Side-chain swaps in a nanobody against stage V sporulation protein S

The target is bacterial stage V sporulation protein S: METLKVSSKSNPNKVAGAIVGSLNKNEKLEIQAIGAGAVNQASKALAVARRFLAEEGKDLYAVPGFIEVEIDGETRTGITFRVYLTKKKAE

The starting binder is a nanobody (VHH): QLQLVESGGGLVQAGGSMRLSCAASGFTHIVEMGWHRQAPGKQRELVAKILVYIPDYDDSVKGRFTISRDNTKNTVYLQMNSLKVEDTAVYYCAADAINDWGEYKYWGQGTQVTVSS

Predicted complex (target, then binder):
């Protein structure tokens, strides 16, 4: 599964562009975020990505999980979002 | 490994049209693509950029140039219409991409566009 790392400094609109590009290519993506700020930016990016996908008749859903990463010799717990492309429900 | 390859440049008569292409390879997460140009003795300047399908243009090219992107191929295009001699420059493809925890800007080698009167 392709991975996308998001930080507290990430721009949600740009991250949303990467989400859309990855989902249109692979139909699935794992987002990784370490710390509350990064999780906030990832969540915002998912919301923005839904707006872009809606223009294409598409949507997404995300399943949260945990990941352990090693940064500078220390183990830290982060949040993952496993993101899946879906069709927007017809009305 | 990471490459941006421009094509489509050359010589064109004023009032004419030209289409540039740029293919990106080796990138995992491209967030924005665009075109910059550099005339002799001048600094490189933004021409147009596109985020997903939302374009942004320099005022000097609005209404004459159209940027588009094929996100499935990581390819960006610049349709240049009503070309003027002052559009003569080397045109560079640019991509902003996420790599690990950071975002970086990458450049192509450039393609010459020459507009003759």

The site spans helices and strands of the target. Leu4, Ala18 and Leu29 offer a nonpolar patch, Lys5 and Lys14 bring positive charge, and Phe52 lies near the acidic Glu55 and Glu56. The nanobody meets them with its three binding loops, CDR1, CDR2 and CDR3. Numbering is sequential along each chain, with no antibody scheme.

All structures and binding effects here come from computation, not experiment. Every swap is in the binder, and each variant is built on and compared with the baseline, the best design so far.

Binding-wise, the Thr28Arg and Tyr53Leu variant is predicted to be impaired. In the baseline, Thr28 in CDR1 rests against target Glu2, while Tyr53 in CDR2 touches target Phe52 and Glu55 and hydrogen-bonds to the Phe52 backbone. Leucine's side chain cannot make such a bond, but the variant has no reliable placement, and either swap could be responsible.

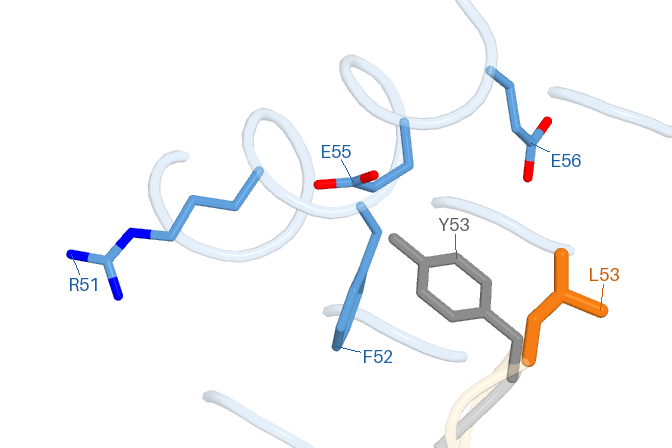
Tyr53Leu, with the old side chain in gray, the new one in orange, and target Arg51, Phe52, Glu55 and Glu56 in blue. The close-ups each come from a single predicted structure, whose polar contacts are dashed; some don't hold up in repeat predictions, and the text doesn't count them.

The Leu51Ile and Val52Thr variant looks like a step backward in the prediction. These CDR2 residues originally touch target Asn13 and Phe52, respectively. Isoleucine branches closer to the backbone, and threonine brings a hydroxyl to a nonpolar contact. Either might spoil the fit, though the new arrangement is uncertain.

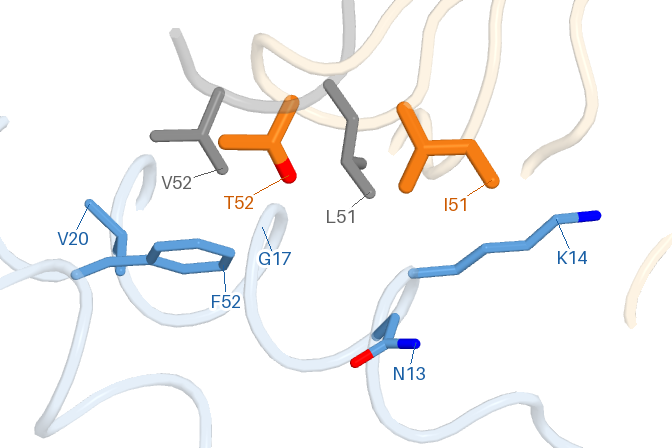
Leu51Ile and Val52Thr near target Asn13, Val20 and Phe52.

For Tyr53Ala with Trp101Tyr, computed binding deteriorates. Trp101 in CDR3 lies against target Lys5, Val6 and Ile34, and tyrosine offers a smaller ring to cover them. Alanine also removes the ring beside target Phe52, so two contact points shrink together, and no dependable bound structure emerges.

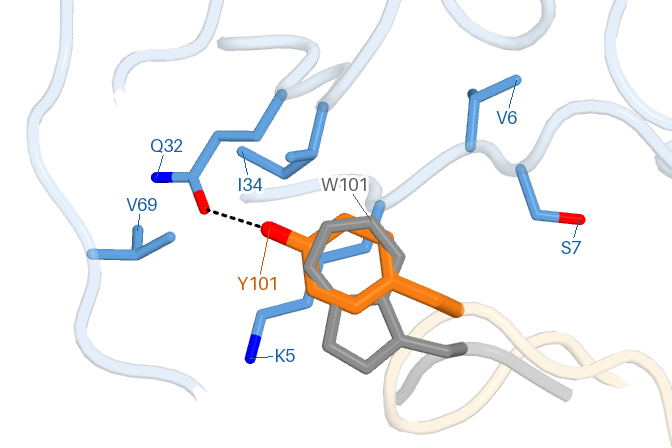
Trp101Tyr near target Lys5, Val6, Gln32 and Ile34.

Owing to Tyr53Ala alone, the modelled complex weakens. The binder again cannot be placed with confidence, even with Trp101 intact. A methyl group presumably falls short of target Phe52 and Glu55, and it has no way to replace a side-chain hydrogen bond.

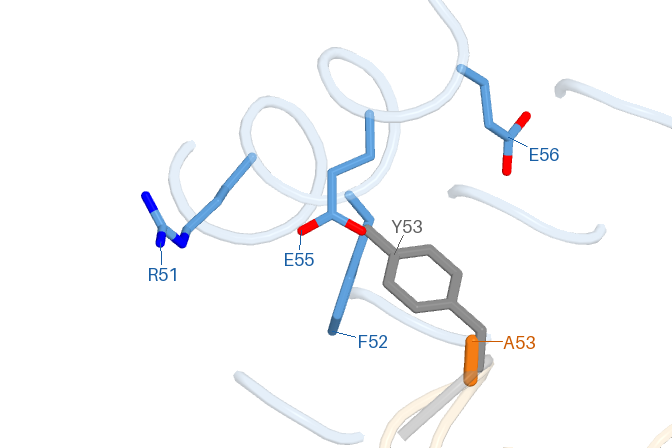
Tyr53Ala beside target Phe52, Glu55 and Glu56.

Predicted binding is impaired for Tyr53Ile with Asp100Glu. Asp100 in CDR3 forms a salt bridge, a close pairing of opposite charges, with target Lys5. Glutamate keeps the charge on a longer arm, while isoleucine gives up tyrosine's ring and hydroxyl. The new contacts are unresolved, although the alanine result makes position 53 a suspect.

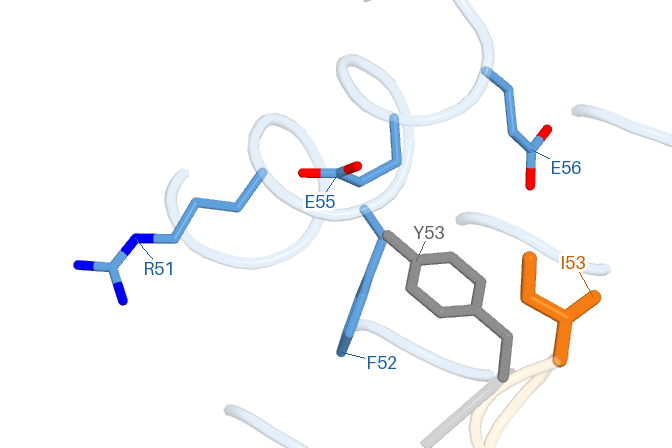
Tyr53Ile beside target Phe52, Glu55 and Glu56.

His29Trp with Tyr53Leu looks like a step backward in the model. His29 in CDR1 touches target Glu2, Leu4 and Ala18 and hydrogen-bonds to the Thr3 backbone. Tryptophan may be too bulky there, but without a trustworthy structure, and with Tyr53 also replaced, that is a guess. The starting design remains the baseline.

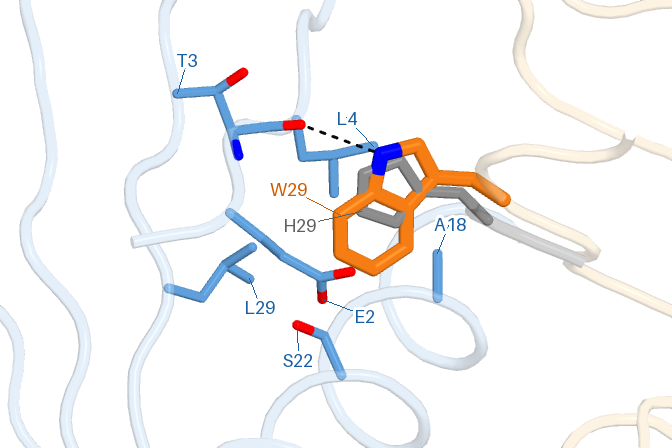
His29Trp among target Glu2, Thr3, Leu4 and Ala18.

For His29Phe, predicted binding improves. Phenylalanine gives up the hydrogen bond to target Thr3, but it lies against that residue, keeps the contacts with Glu2, Leu4 and Ala18, and also reaches target Leu29. Covering this nonpolar patch appears to be worth more than the polar bond. Phe29 joins the baseline.

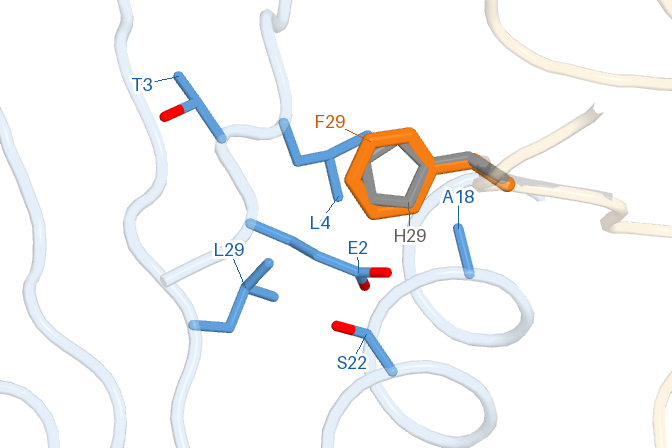
His29Phe among target Thr3, Leu4, Ala18 and Leu29.

Owing to Tyr53Arg and Ile54Arg, the modelled complex strengthens. In the Phe29 baseline, Tyr53 has no consistent target contact, and Ile54 leans on target Phe52. Arg53 now hydrogen-bonds to the Phe52 backbone and forms salt bridges with target Glu55 and Glu56, while Arg54 keeps the Phe52 contact and also pairs with Glu55. Long, positive side chains plausibly suit this acidic stretch of helix, though their separate shares are unknown. Both are carried forward.

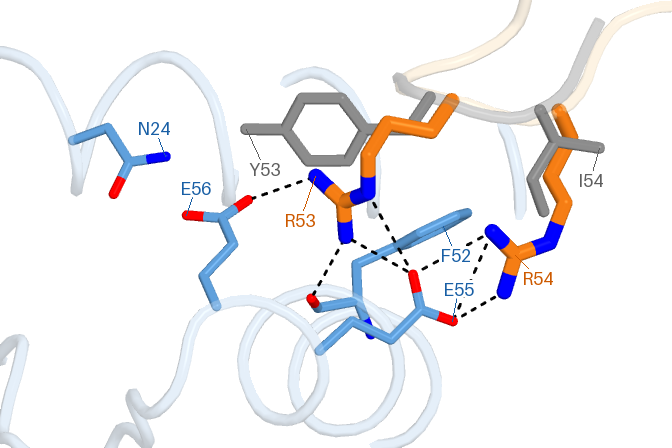
Tyr53Arg and Ile54Arg near target Phe52, Glu55 and Glu56.

Binding-wise, the Phe29Val and Arg53Gly variant is predicted to be severely impaired. Valine is probably too short to span the patch under Phe29, which now includes target Ser22, and glycine has no side chain to offer target Glu55 and Glu56. With both loops altered, the binder has no convincing position on the target.

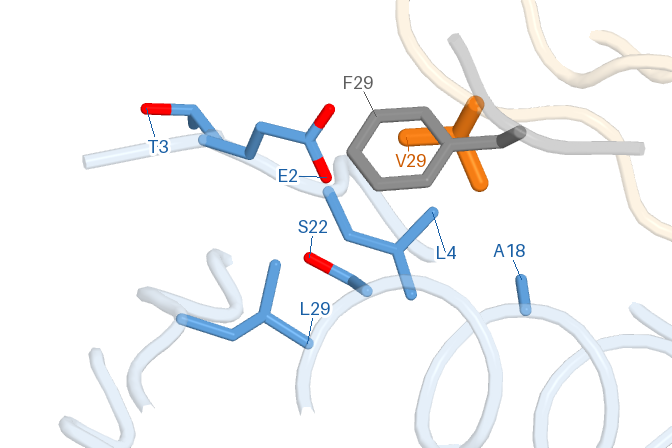
Phe29Val among target Leu4, Ala18, Ser22 and Leu29.

Honestly, Thr28Asn with Ile98Leu looks like a large step backward in the prediction. Yet Asn28 still touches target Glu2, and Leu98 in CDR3 meets target Leu4 and Val15 just as isoleucine does. The contacts do not explain this result, a reminder that conservative swaps can be costly.

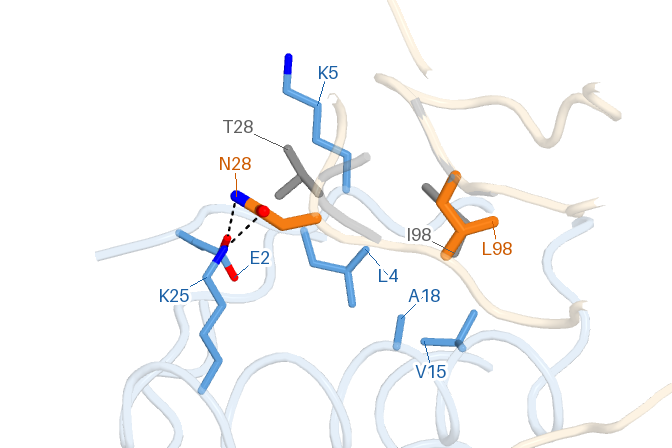
Thr28Asn and Ile98Leu near target Glu2, Leu4 and Val15.

For Phe29Tyr with Glu103Gln, computed binding deteriorates sharply. Tyrosine adds a hydroxyl to the ring facing the target's nonpolar patch, and glutamine removes the charge that pairs Glu103 in CDR3 with target Lys14. Burying an unpartnered hydroxyl is generally unfavorable, but the structure is too uncertain to blame either swap.

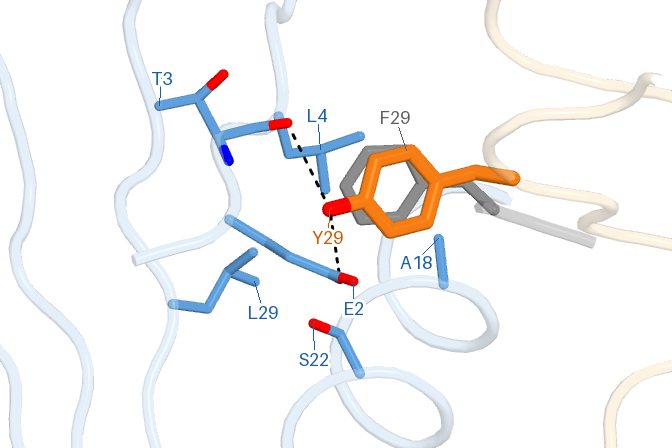
Phe29Tyr among target Leu4, Ala18, Ser22 and Leu29.

Owing to Glu32Phe and Asp100Tyr, the modelled complex weakens greatly. Binder Glu32 in CDR1 only grazes target Lys14, while Asp100 pairs with target Lys5. Both swaps trade an acid near a lysine for a bulky ring, so crowding or lost attraction may be involved. No clear binding arrangement results.

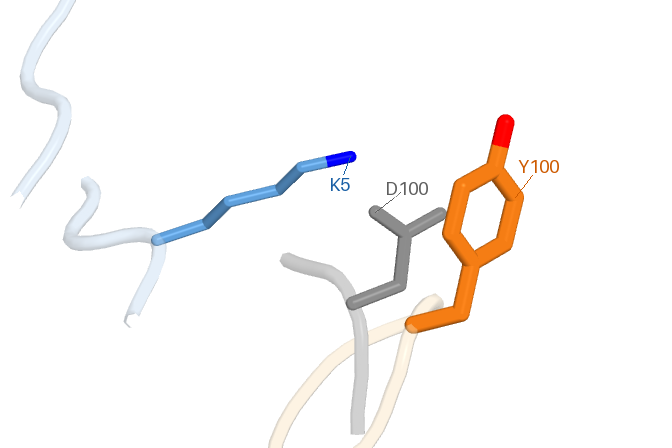
Asp100Tyr, overlaid on the baseline pose, beside target Lys5.

Predicted binding is badly impaired for Leu51Met with Arg54Asn. Methionine is more flexible than the leucine touching target Asn13, and asparagine lacks the length and charge with which Arg54 engages target Phe52 and Glu55. The variant's placement is unreliable, and the two effects cannot be separated.

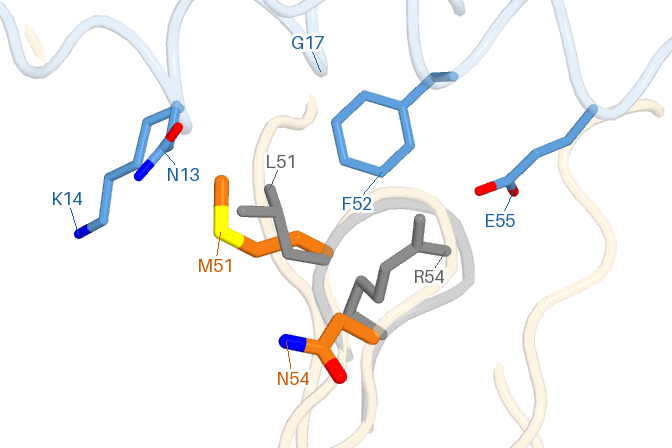
Leu51Met and Arg54Asn, overlaid on the baseline pose, near target Asn13, Phe52 and Glu55.

Asp100Trp alone looks like a major step backward in the model. Tryptophan cannot keep the salt bridge to target Lys5, and the binder settles into no definite position. This swap changes both charge and size, so it cannot tell us which matters.

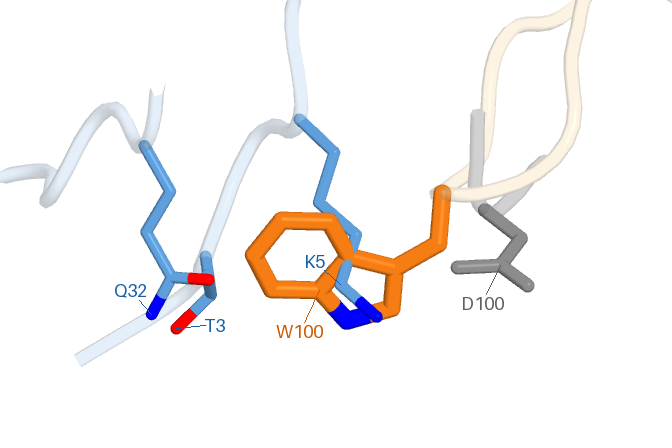
Asp100Trp, overlaid on the baseline pose, near target Thr3, Lys5 and Gln32.

For Arg54Ile with Glu103Asp, predicted binding deteriorates. Ile54 still touches target Phe52 but has no bridge to Glu55. The shorter Asp103 keeps its bridge to target Lys14 but no longer lies snugly against it, and binder Phe29 loses touch with target Ser22. Any of these losses could contribute.

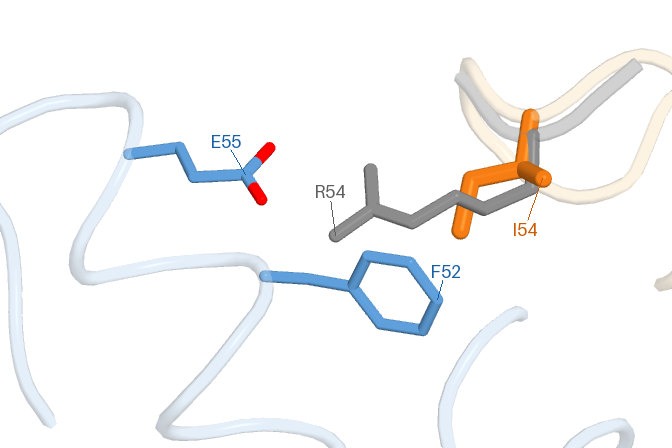
Arg54Ile beside target Phe52 and Glu55.

Owing to Val31Gln and Asp100Gly, the modelled complex strengthens. Gln31 in CDR1 touches target Lys14 as valine does, while Gly100 gives up the salt bridge and only brushes target Lys5. Elsewhere, binder Ile30 gains a backbone-to-backbone hydrogen bond with target Ala18, Leu51 reaches target Phe52, and Asp96 settles against target Lys14. In exchange, Ile98 leaves target Val15, and Glu103 loses its contact and bridge with target Lys14. Glycine's flexibility may let the loops reseat, though neither swap is tested alone. Since the Lys5 bridge is dispensable here, bulk becomes the likelier problem with rings at position 100. Both swaps enter the baseline.

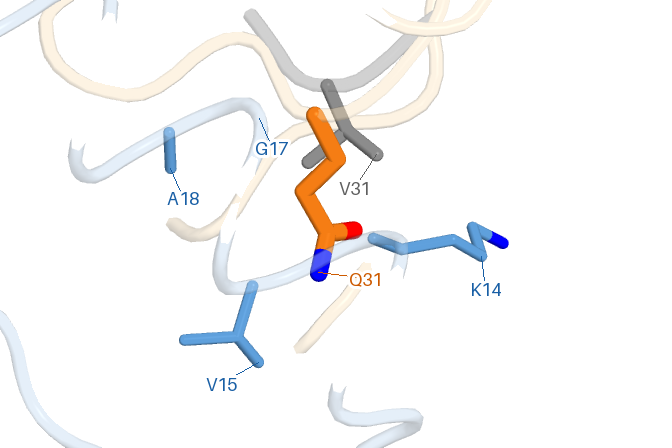
Val31Gln near target Lys14, Val15, Gly17 and Ala18.

Binding-wise, the Trp101Gln variant is predicted to be severely impaired. In this baseline, Trp101 lies across target Lys5, Gln32 and Ile34, whereas the glutamine variant yields no credible complex. A narrower, polar side chain probably cannot cover these strands as the broad ring does.

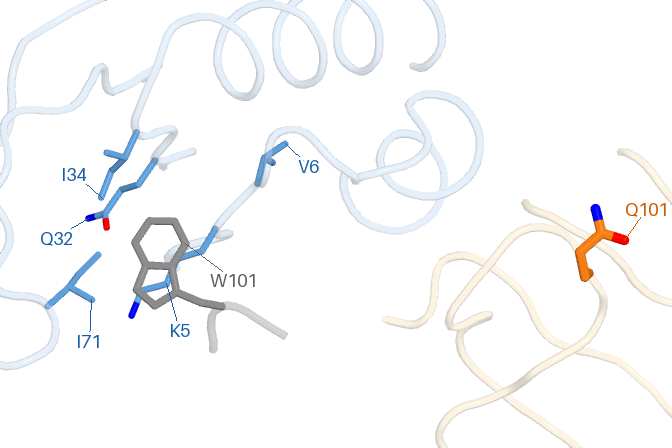
Trp101Gln, overlaid on the baseline pose, near target Lys5, Gln32 and Ile34.

Asp96Phe looks like a step backward in the prediction. Asp96 in CDR3 sits against target Lys14 and forms a salt bridge with it, whereas phenylalanine hardly reaches the lysine. The backbone bond between binder Ile30 and target Ala18 also disappears, suggesting that the charge pair helps seat the neighboring loop.

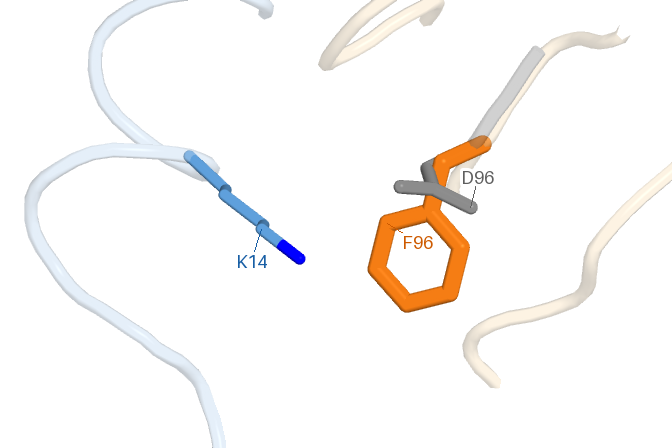
Asp96Phe beside target Lys14.

For Arg53Gln with Ile98Pro, computed binding deteriorates steeply. Neutral glutamine cannot form arginine's salt bridges with target Glu55 and Glu56, and proline may distort CDR3 where Ile98 meets target Leu4. The bound geometry is uncertain, so both explanations stay open.

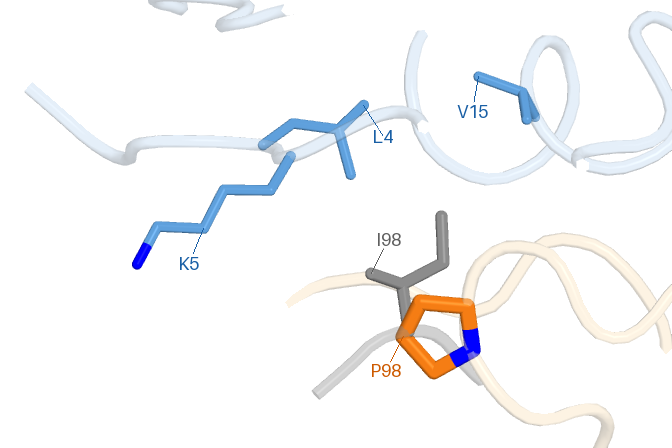
Ile98Pro, overlaid on the baseline pose, near target Leu4, Lys5 and Val15.

The best design overall carries His29Phe, Val31Gln, Tyr53Arg, Ile54Arg and Asp100Gly. It is predicted to be far better than the start, and its interface is modelled with confidence.

Its sequence is: QLQLVESGGGLVQAGGSMRLSCAASGFTFIQEMGWHRQAPGKQRELVAKILVRRPDYDDSVKGRFTISRDNTKNTVYLQMNSLKVEDTAVYYCAADAINGWGEYKYWGQGTQVTVSS

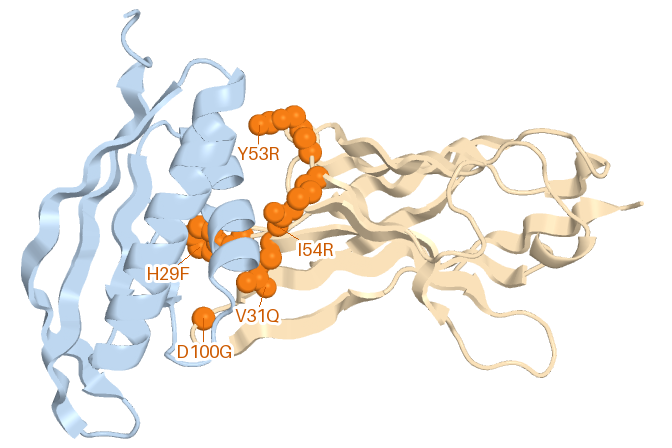
The whole final complex, with the target pale blue, the binder pale orange and the side chains that differ from the start as orange spheres.

The predictions favor a binder that covers the target's nonpolar surfaces and matches selected charges. Single swaps support phenylalanine at binder position 29, over target Leu4, Ala18 and Leu29; tryptophan at 101, across target Lys5, Gln32 and Ile34; and aspartate at 96, against target Lys14. In CDR2, they favor nonpolar Leu51 and Val52 beside target Phe52 only tentatively, because those positions are tested in paired swaps. Arginines at 53 and 54 are likewise favored as a pair, although only Arg53 keeps clear contacts with target Glu55 and Glu56 in the final model. Gln31 and Gly100 also come as a pair, and Thr28 and Ile98 are best kept.

The predictions argue against bulky rings at binder positions 96 and 100, a stub at 53, and a smaller polar residue at 101. Valine, tyrosine and tryptophan at 29 deserve caution too, though each appears only alongside another swap. An individual hydrogen bond or salt bridge can be given up when the overall modelled fit benefits.